User: The target is Stage 0 sporulation protein A homolog, from bacteria.

Target sequence: MRILIAEDDFACRKFLYKFLSLYGDCDITIDGIEAIDAYMIALDEEKPYDLICLDIMMPKMDGKKVLKAIRDIERQREIEESRRVKIIMTTALNDTTNVFDSFESGCEAYAAKPIDTDKFIKVMERLGLINKEG

Starting nanobody, numbered sequentially: QVQLQESGGGLVQPGGSLRLSCAASGSISSLNIIGWYRQAPGKQRELVAAIATFGFINYADSVKGRFTISRDNAKNTVYLQMNSLKPEDTAVYYCTAYSNAKKERYWGQGTQVTVSS

Structure prediction before any mutation:
């Protein structure tokens, strides 16, 4: 499994890297432009990401805009819905972001910081990224 | 195709409580996110609370600690428990949901909540 972590906060980024490296190969980006670039490079190399953990509040381009851009690229490249990358949005508890807009834009789940690893594992299982009880 | 029907609105004094219910005509487990918006006269609709199928719960800052969203999958119903109500909570409250499978947003007709002495 290839995982992209798009997170500008050092503590959260370090935690997610340590946690998610148990499940796959993790790449890190710290702003929204880097996240889109990494996504496109992986597509072009025919080794696309299976999961993106996408922080809403990032420099240069926020995670909601990144989400929309990635879904637009998938549509333009005619990627089958079953093969599209799974995107989990991460957000601070005090974030005023409208969660309905993100689901309408195509995210699979929302996770509050600090990340609850047990809940995050269940999300990945429900999304088919990892085997239940495996 | 999915129909959302609110109930439980009414008139209440400041500091009082109300419990809103949103009944869905289909299984609520098939909806990715369900929640409540409210709209006061002359204001834009705003998110109040939302609950997603993977257990994410989101509250507006203005209601944190006072409102609680929950769901009962067996009854196909989502609840909003509203405690310590203030005049600023006066609005029409709408149940709303989104389905990734259908790529559709659903809205209820709304229920009036009035907080006044």
């Amino acid at each position: 499994m290839r995982i992209l972590i798009a997170e500008d906060d050092f503590a959260c980024r370090k935690f997610l890297y340590k946690f998610l490296s148990l499940y796959g190969d993790c790449d890190i980006t710290i702003d929204g432009i880097e996240a889109i670039d990494a996504y496109m490079i992986a597509l072009d190399e025919e080794k696309p990401y299976d999961l993106i953990c996408l922080d809403i509040m990032m420099p240069k381009m926020d995670g909601k805009k990144v989400l929309k851009a990635i879904r637009d690229i998938e549509r333009q490249r005619e990627i089958e819905e079953s093969r599209r990358v799974k995107i989990i949005m991460t957000t601070a508890l005090n974030d005023t972001t409208n969660v309905f807009d993100s689901f309408e834009s195509g995210c699979e789940a929302y996770a509050a910081k600090p990340i609850d690893t047990d809940k995050f594992i269940k999300v990945m299982e429900r999304l088919g990224l990892i085997n239940k009880e495996g | 195709q999915v129909q959302l029907q609110e109930s439980g609105g009414g008139l209440v004094q400041p500091g009082g409580s109300l419990r809103l219910s949103c009944a869905a005509s289909g299984s609520i487990s098939s909806l990715n996110i369900i929640g409540w918006y409210r709209q006061a006269p002359g204001k834009q609709r705003e998110l109040v609370a939302a609950i997603a199928t993977f257990g994410f719960i989101n509250y507006a800052d203005s209601v944190k600690g006072r409102f609680t969203i929950s769901r009962d999958n067996a009854k196909n119903t989502v609840y909003l428990q509203m405690n310590s109500l203030k005049p600023e909570d006066t609005a029409v409250y709408y149940c709303t949901a989104y389905s990734n499978a259908k790529k559709e947003r659903y809205w209820g007709q709304g229920t009036q909540v009035t907080v006044s002495s």

Advisor: All structures and outcomes here are computed predictions, not laboratory measurements.

User: What happens if the binder's Phe56, in CDR2, changes to Met?

Advisor: Phe56 to Met is predicted to impair binding, so the starting design remains the baseline. Phe rests against the target's Thr91, Val99, Tyr110, Ala111 and Ala112, while Met keeps only Tyr110 and Ala111. A flat ring probably covers this patch better than a thin, flexible chain.

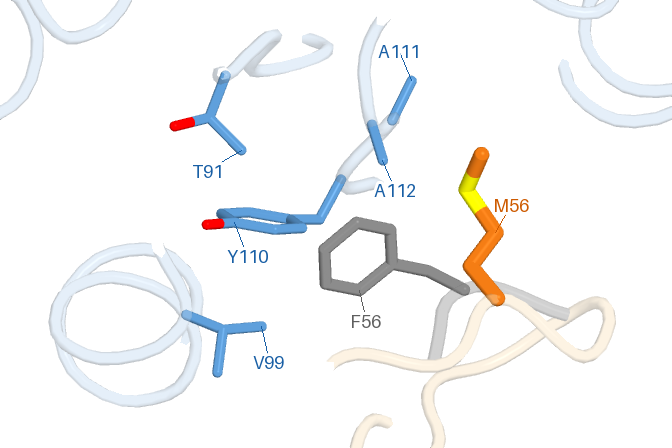
Phe56 to Met, with the old side chain gray, the new one orange, and target residues Thr91, Val99, Tyr110, Ala111 and Ala112 blue. In every panel, a dashed line is a polar contact in that particular model; the discussion ignores those that don't recur across predictions.

User: What about Ala50 to Leu with Ala52 to Pro, both in CDR2?

Advisor: The pair ranks far lower. In the baseline, Ala50 grazes the target's Val99 and Phe100, and Ala52 sits against its Phe103. The variant cannot be placed reliably on the target, so its contacts offer no explanation. Added bulk or proline's backbone constraint could be responsible.

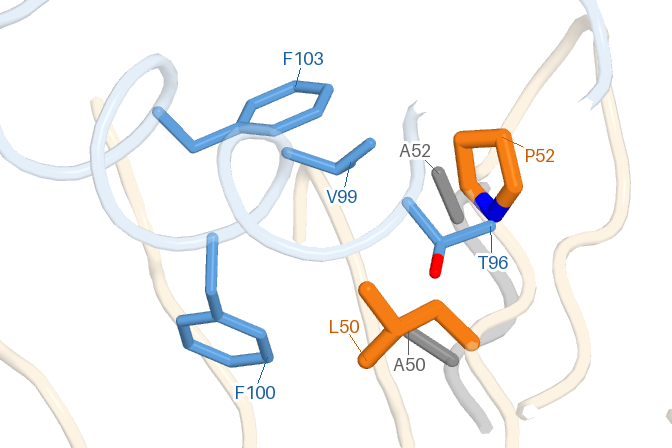
Ala50 to Leu and Ala52 to Pro, with target Thr96, Val99, Phe100 and Phe103.

User: And Tyr98 to Trp, in CDR3?

Advisor: This design is expected to be a stronger binder and becomes the baseline. Tyr lies against the target's Phe103 and Glu104. Trp keeps both, reaches target Phe100 and hydrogen-bonds to the Phe103 backbone. Its larger ring system seems suited to spanning this aromatic surface.

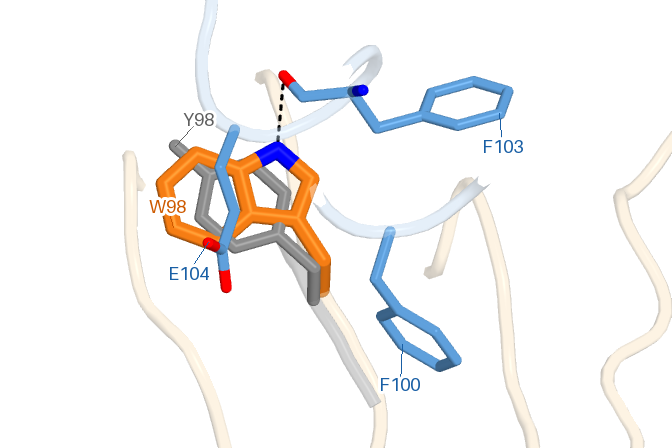
Tyr98 to Trp, with target Phe100, Phe103 and Glu104.

User: How does Ile33 to Lys in CDR1 fare alongside Thr96 to Tyr in CDR3?

Advisor: The calculation strongly disfavors them. Binder Ile33 touches the target's Val99, Phe100 and Phe103, and binder Thr96 meets that same Phe100. No trustworthy arrangement emerges for the variant. Burying a charge among hydrophobic residues may be costly, as may fitting a ring into threonine's space.

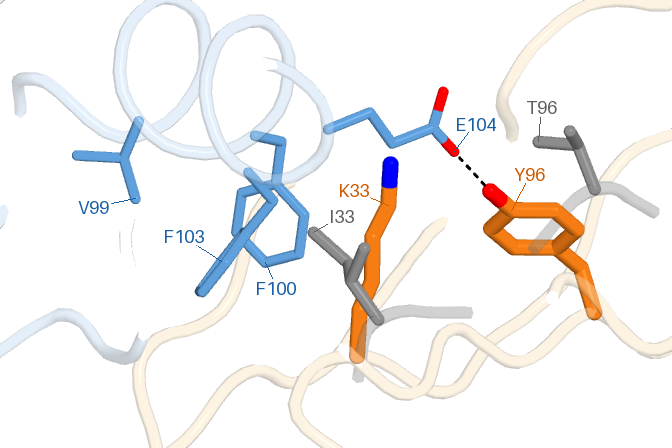
Ile33 to Lys and Thr96 to Tyr, with target Val99, Phe100, Phe103 and Glu104.

User: What if the binder's only change is Thr96 to Phe?

Advisor: It is expected to be a much weaker binder. Thr fits against target Phe100, whereas with Phe the nanobody's placement becomes uncertain. Together with the Tyr trial, this suggests too little room for an aromatic ring here.

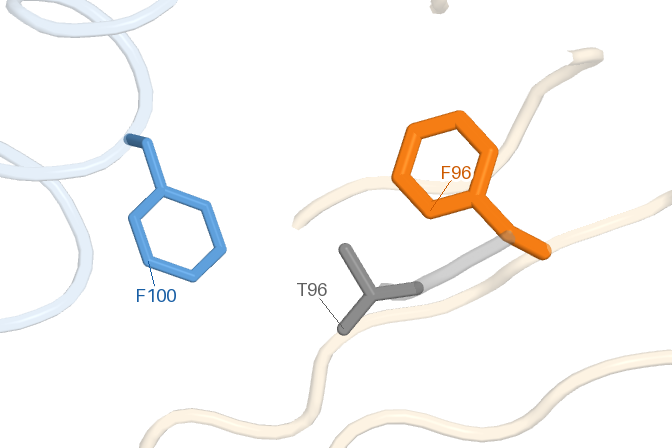
Thr96 to Phe, with target Phe100.

User: How about Phe54 to Gly in CDR2 and Asn100 to Thr in CDR3?

Advisor: That combination ranks lower. Phe54 leans on the target's Ala109, Val123 and Arg126, while Gly only skims the surface. At binder position 100, Thr preserves Asn's hydrogen bond to the backbone of target Cys107. New hydrogen bonds form elsewhere, to target Arg126 and Glu108, but apparently cannot make up for the lost packing.

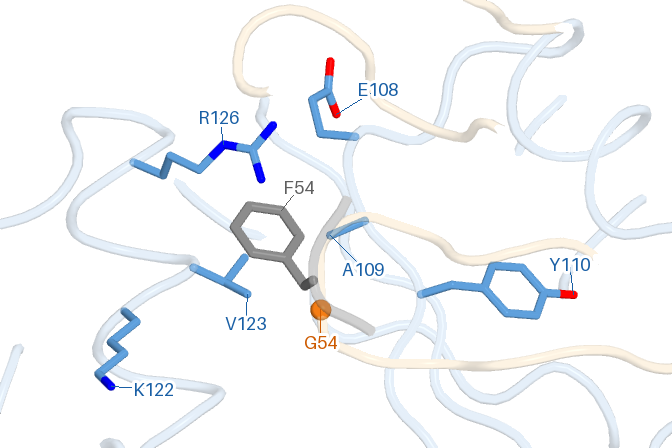
Phe54 to Gly, with target residues including Ala109, Val123 and Arg126.

User: What does Ser29 to Gly in CDR1 do together with Ala50 to Leu?

Advisor: They are predicted to be harmful. Gly loses Ser's faint contact with target Arg126. Leu reaches target Val99 as well as the Phe100 that Ala touches in this baseline. Meanwhile, binder Asn58 shifts from Val99 to the target's Leu93 and Thr96, and binder Tyr37 loses its hydrogen bond to target Asn98. Leu may displace its neighbors, though its effect is not isolated.

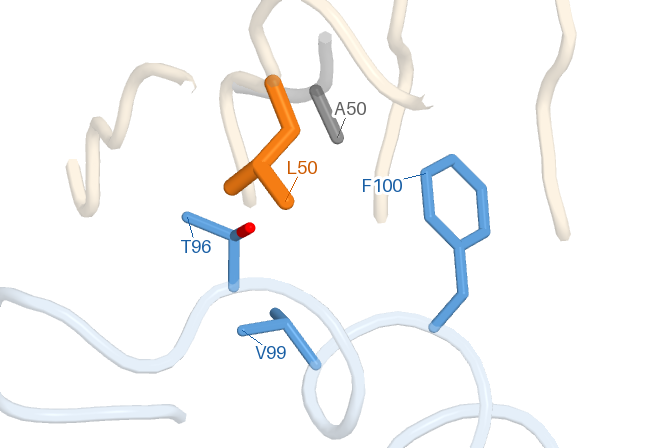
Ala50 to Leu, with target Thr96, Val99 and Phe100.

User: And Phe56 to Tyr?

Advisor: It is predicted to be harmless, ranking about level, and the baseline keeps Phe. Either ring contacts the target's Thr91, Val99, Tyr110 and Ala112. The ring appears to be what matters, with the hydroxyl adding little.

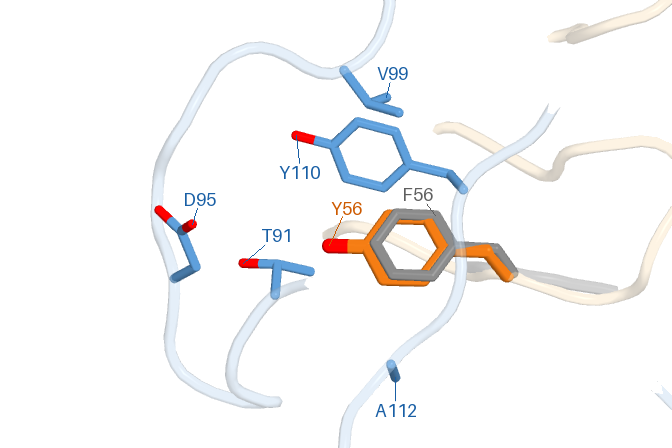
Phe56 to Tyr, with target Thr91, Asp95, Val99, Tyr110 and Ala112.

User: What comes of Lys103 to Met, in CDR3?

Advisor: This change is predicted to impair binding severely. Lys forms a salt bridge with target Glu81, while Met finds no lasting partner. The hydrogen bond from binder Tyr37 to target Asn98 also disappears. Since Met is similar in size but neutral, the positive charge is probably the important feature.

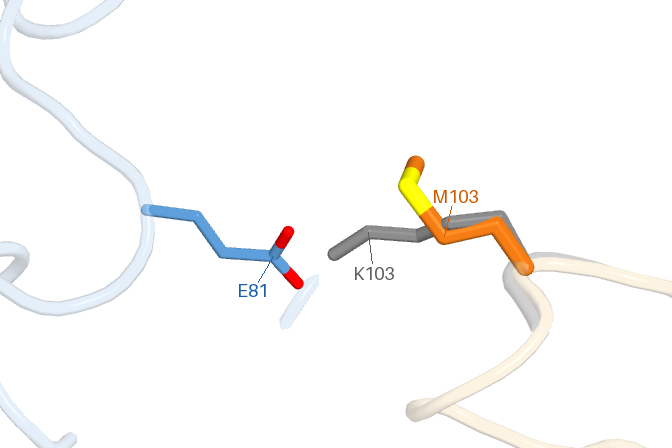
Lys103 to Met, with target Glu81.

User: What about Ile33 to Leu and Ile34 to Val, in CDR1?

Advisor: The calculation disfavors the pair. Like Ile, Leu33 meets the target's Val99, Phe100 and Phe103, and binder position 34 remains marginal. However, binder Ala50 and Ala52 lose their packing and Tyr37 its hydrogen bond, while contacts appear with target Thr96 and Ala111. Altered side-chain shape may change how the nanobody sits.

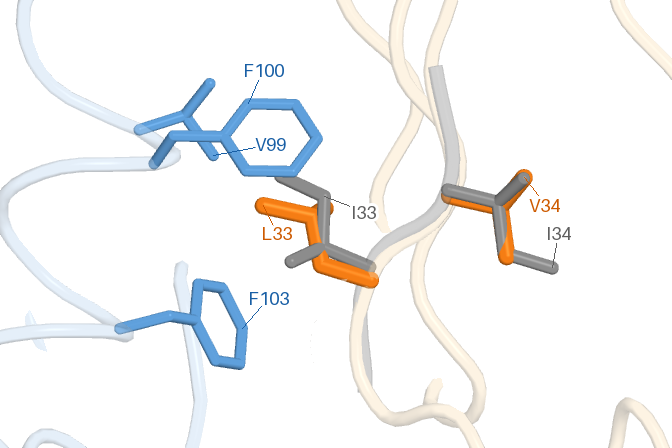
Ile33 to Leu and Ile34 to Val, with target Val99, Phe100 and Phe103.

User: How does a trial of Phe54 to Lys with Trp98 to Asn turn out?

Advisor: It ranks far lower. Phe54 covers the target's Ala109, Val123 and Arg126, and Trp98 its Phe100, Phe103 and Glu104. With both rings gone, there is no dependable model of the complex. Lost hydrophobic packing is a plausible cause, and Lys might also repel Arg126.

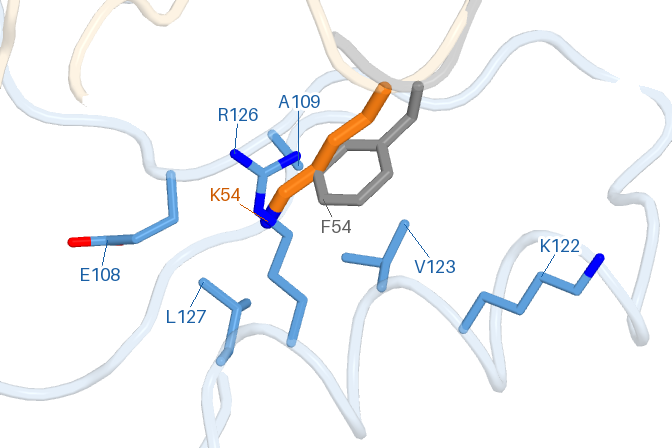
Phe54 to Lys, laid onto the earlier design's pose, with target residues including Ala109, Val123 and Arg126.

User: And Asn32 to Arg, in CDR1?

Advisor: The result is expected to be a weaker binder. Both side chains touch target Phe103, and Arg gains no salt bridge. Binder Ala50 and Ala52 lose their hold on target Phe100 and Phe103, respectively, so the longer chain may disturb the nearby fit.

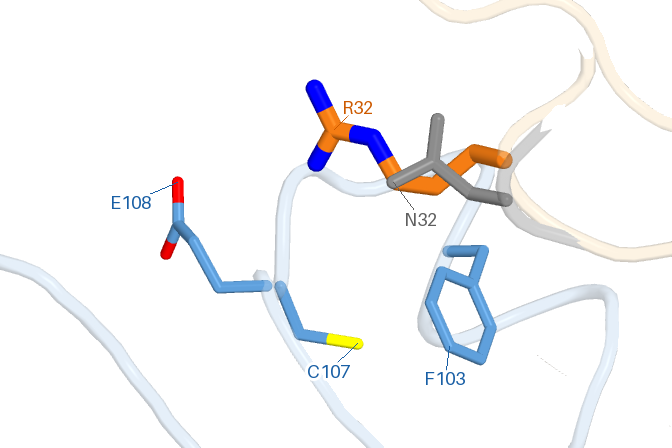
Asn32 to Arg, with target Phe103, Cys107 and Glu108.

User: What about Phe56 to Trp, plus Ala97 to Met in CDR3?

Advisor: Together they are disfavored by the calculation. Trp trades target Thr91 for Ala111, while binder residue 97 only brushes target Phe100 either way. Binder Tyr37, Ala50 and Asn58 also lose or switch partners. Trp may be oversized here, but Met could contribute too.

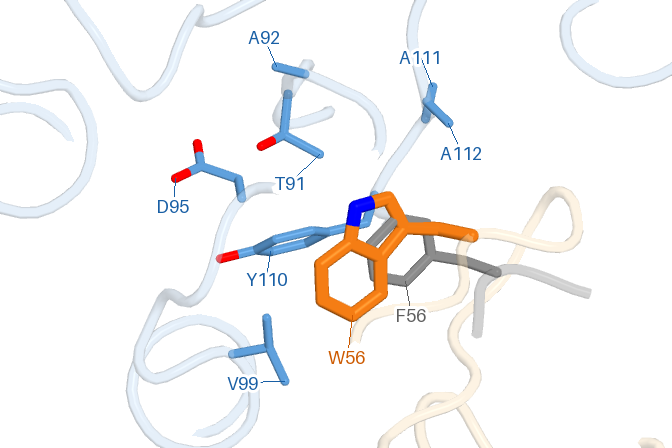
Phe56 to Trp, with target residues including Thr91, Val99, Tyr110 and Ala111.

User: What happens with Phe54 to Met and Asn58 to Gly, both in CDR2?

Advisor: They are predicted to improve binding, and both join Trp98 in the baseline. Met keeps the target's Ala109, Val123 and Arg126 and adds Leu127. Gly gives up Asn's contact with target Val99, but the backbones of binder Leu47 and Tyr59 now hydrogen-bond to target Thr96 and Asn94, respectively. Binder Tyr37 and Ala50 lose contacts. Flexible Met may follow the helix surface better, and Gly may allow a closer approach, but neither can be credited alone.

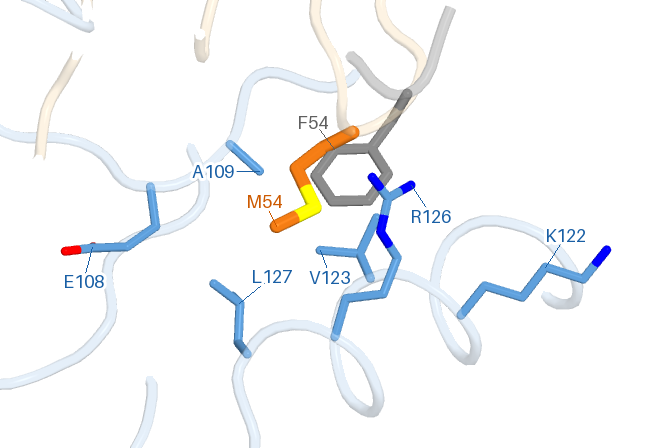
Phe54 to Met, with target residues including Ala109, Val123, Arg126 and Leu127.

User: And Met54 to Tyr with Trp98 to Tyr?

Advisor: This design ranks lower. Tyr54 retains target Arg126 but loses the hydrophobic Ala109, Val123 and Leu127. Tyr98 loses target Phe100 and the hydrogen bond to the Phe103 backbone. The earlier comparison of Tyr and Trp suggests that position 98 explains at least part of the drop.

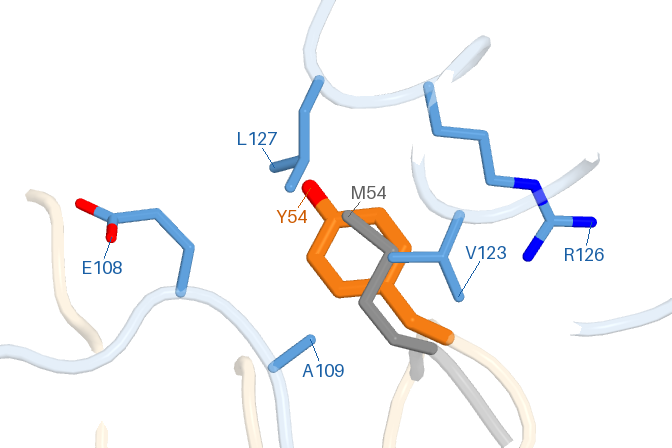
Met54 to Tyr, with target Glu108, Ala109, Val123, Arg126 and Leu127.

User: How about Ile33 to Val in CDR1 with Thr53 to Asp in CDR2?

Advisor: The calculation favors this pair, and both enter the baseline. Val keeps Ile's contacts with the target's Val99, Phe100 and Phe103. Thr hardly reaches target Arg126, whereas Asp forms a salt bridge with it. Binder Met54 swaps target Ala109 for Ile88 and gains a backbone hydrogen bond with Ala112, which binder Phe56 releases. Binder Asn100 adds a hydrogen bond to the backbone of target Glu108. The charge pairing plausibly helps, though the trial does not separate the changes.

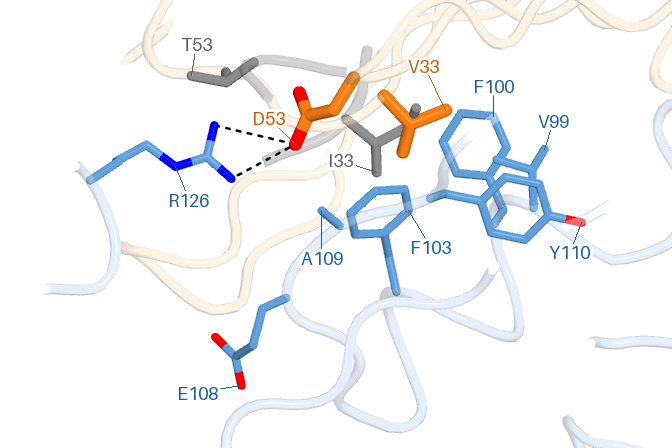
Ile33 to Val and Thr53 to Asp, with target residues including Val99, Phe100, Phe103 and Arg126.

User: Which design ranks highest overall?

Advisor: The one carrying Ile33 to Val, Thr53 to Asp, Phe54 to Met, Asn58 to Gly and Tyr98 to Trp. It is expected to be a much stronger binder than the start, and its interface is predicted with confidence.

Its sequence: QVQLQESGGGLVQPGGSLRLSCAASGSISSLNVIGWYRQAPGKQRELVAAIADMGFIGYADSVKGRFTISRDNAKNTVYLQMNSLKPEDTAVYYCTAWSNAKKERYWGQGTQVTVSS

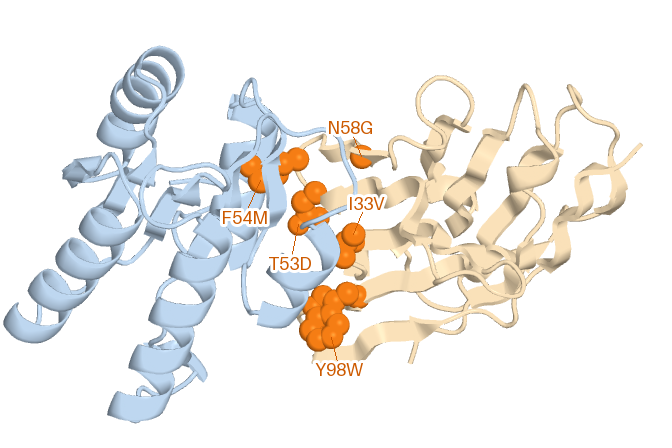
The whole final complex, with the target pale blue, the binder pale orange and side chains that differ from the start as orange spheres.

User: What does this target want from a binder?

Advisor: The predictions favor close hydrophobic cover of the target's Val99, Phe100 and Phe103, using Trp at binder position 98 and compact residues such as Val33, Ala52 and Thr96. They favor Phe or Tyr at binder position 56, against target Thr91, Val99 and Tyr110. Position 54 seems to need a hydrophobic side chain, and in the best design Met54 meets target Ile88, Ala111, Phe120 and Val123.

Complementary charges surround this core: binder Lys103 with target Glu81, binder Asp53 with target Arg126, and binder Arg105 with target Glu104. Only the first is tested on its own. Likewise, Val33, Asp53, Met54 and Gly58 are supported only as members of paired changes.

The predictions argue most clearly against removing the charge at binder position 103 or putting a ring at 96, and also against Met at 56 and Arg at 32. With less certainty, because the changes come in pairs, they disfavor Lys or Leu at 33, Leu at 50, Pro at 52, Trp at 56, Asn at 98, and Gly, Lys or Tyr at 54.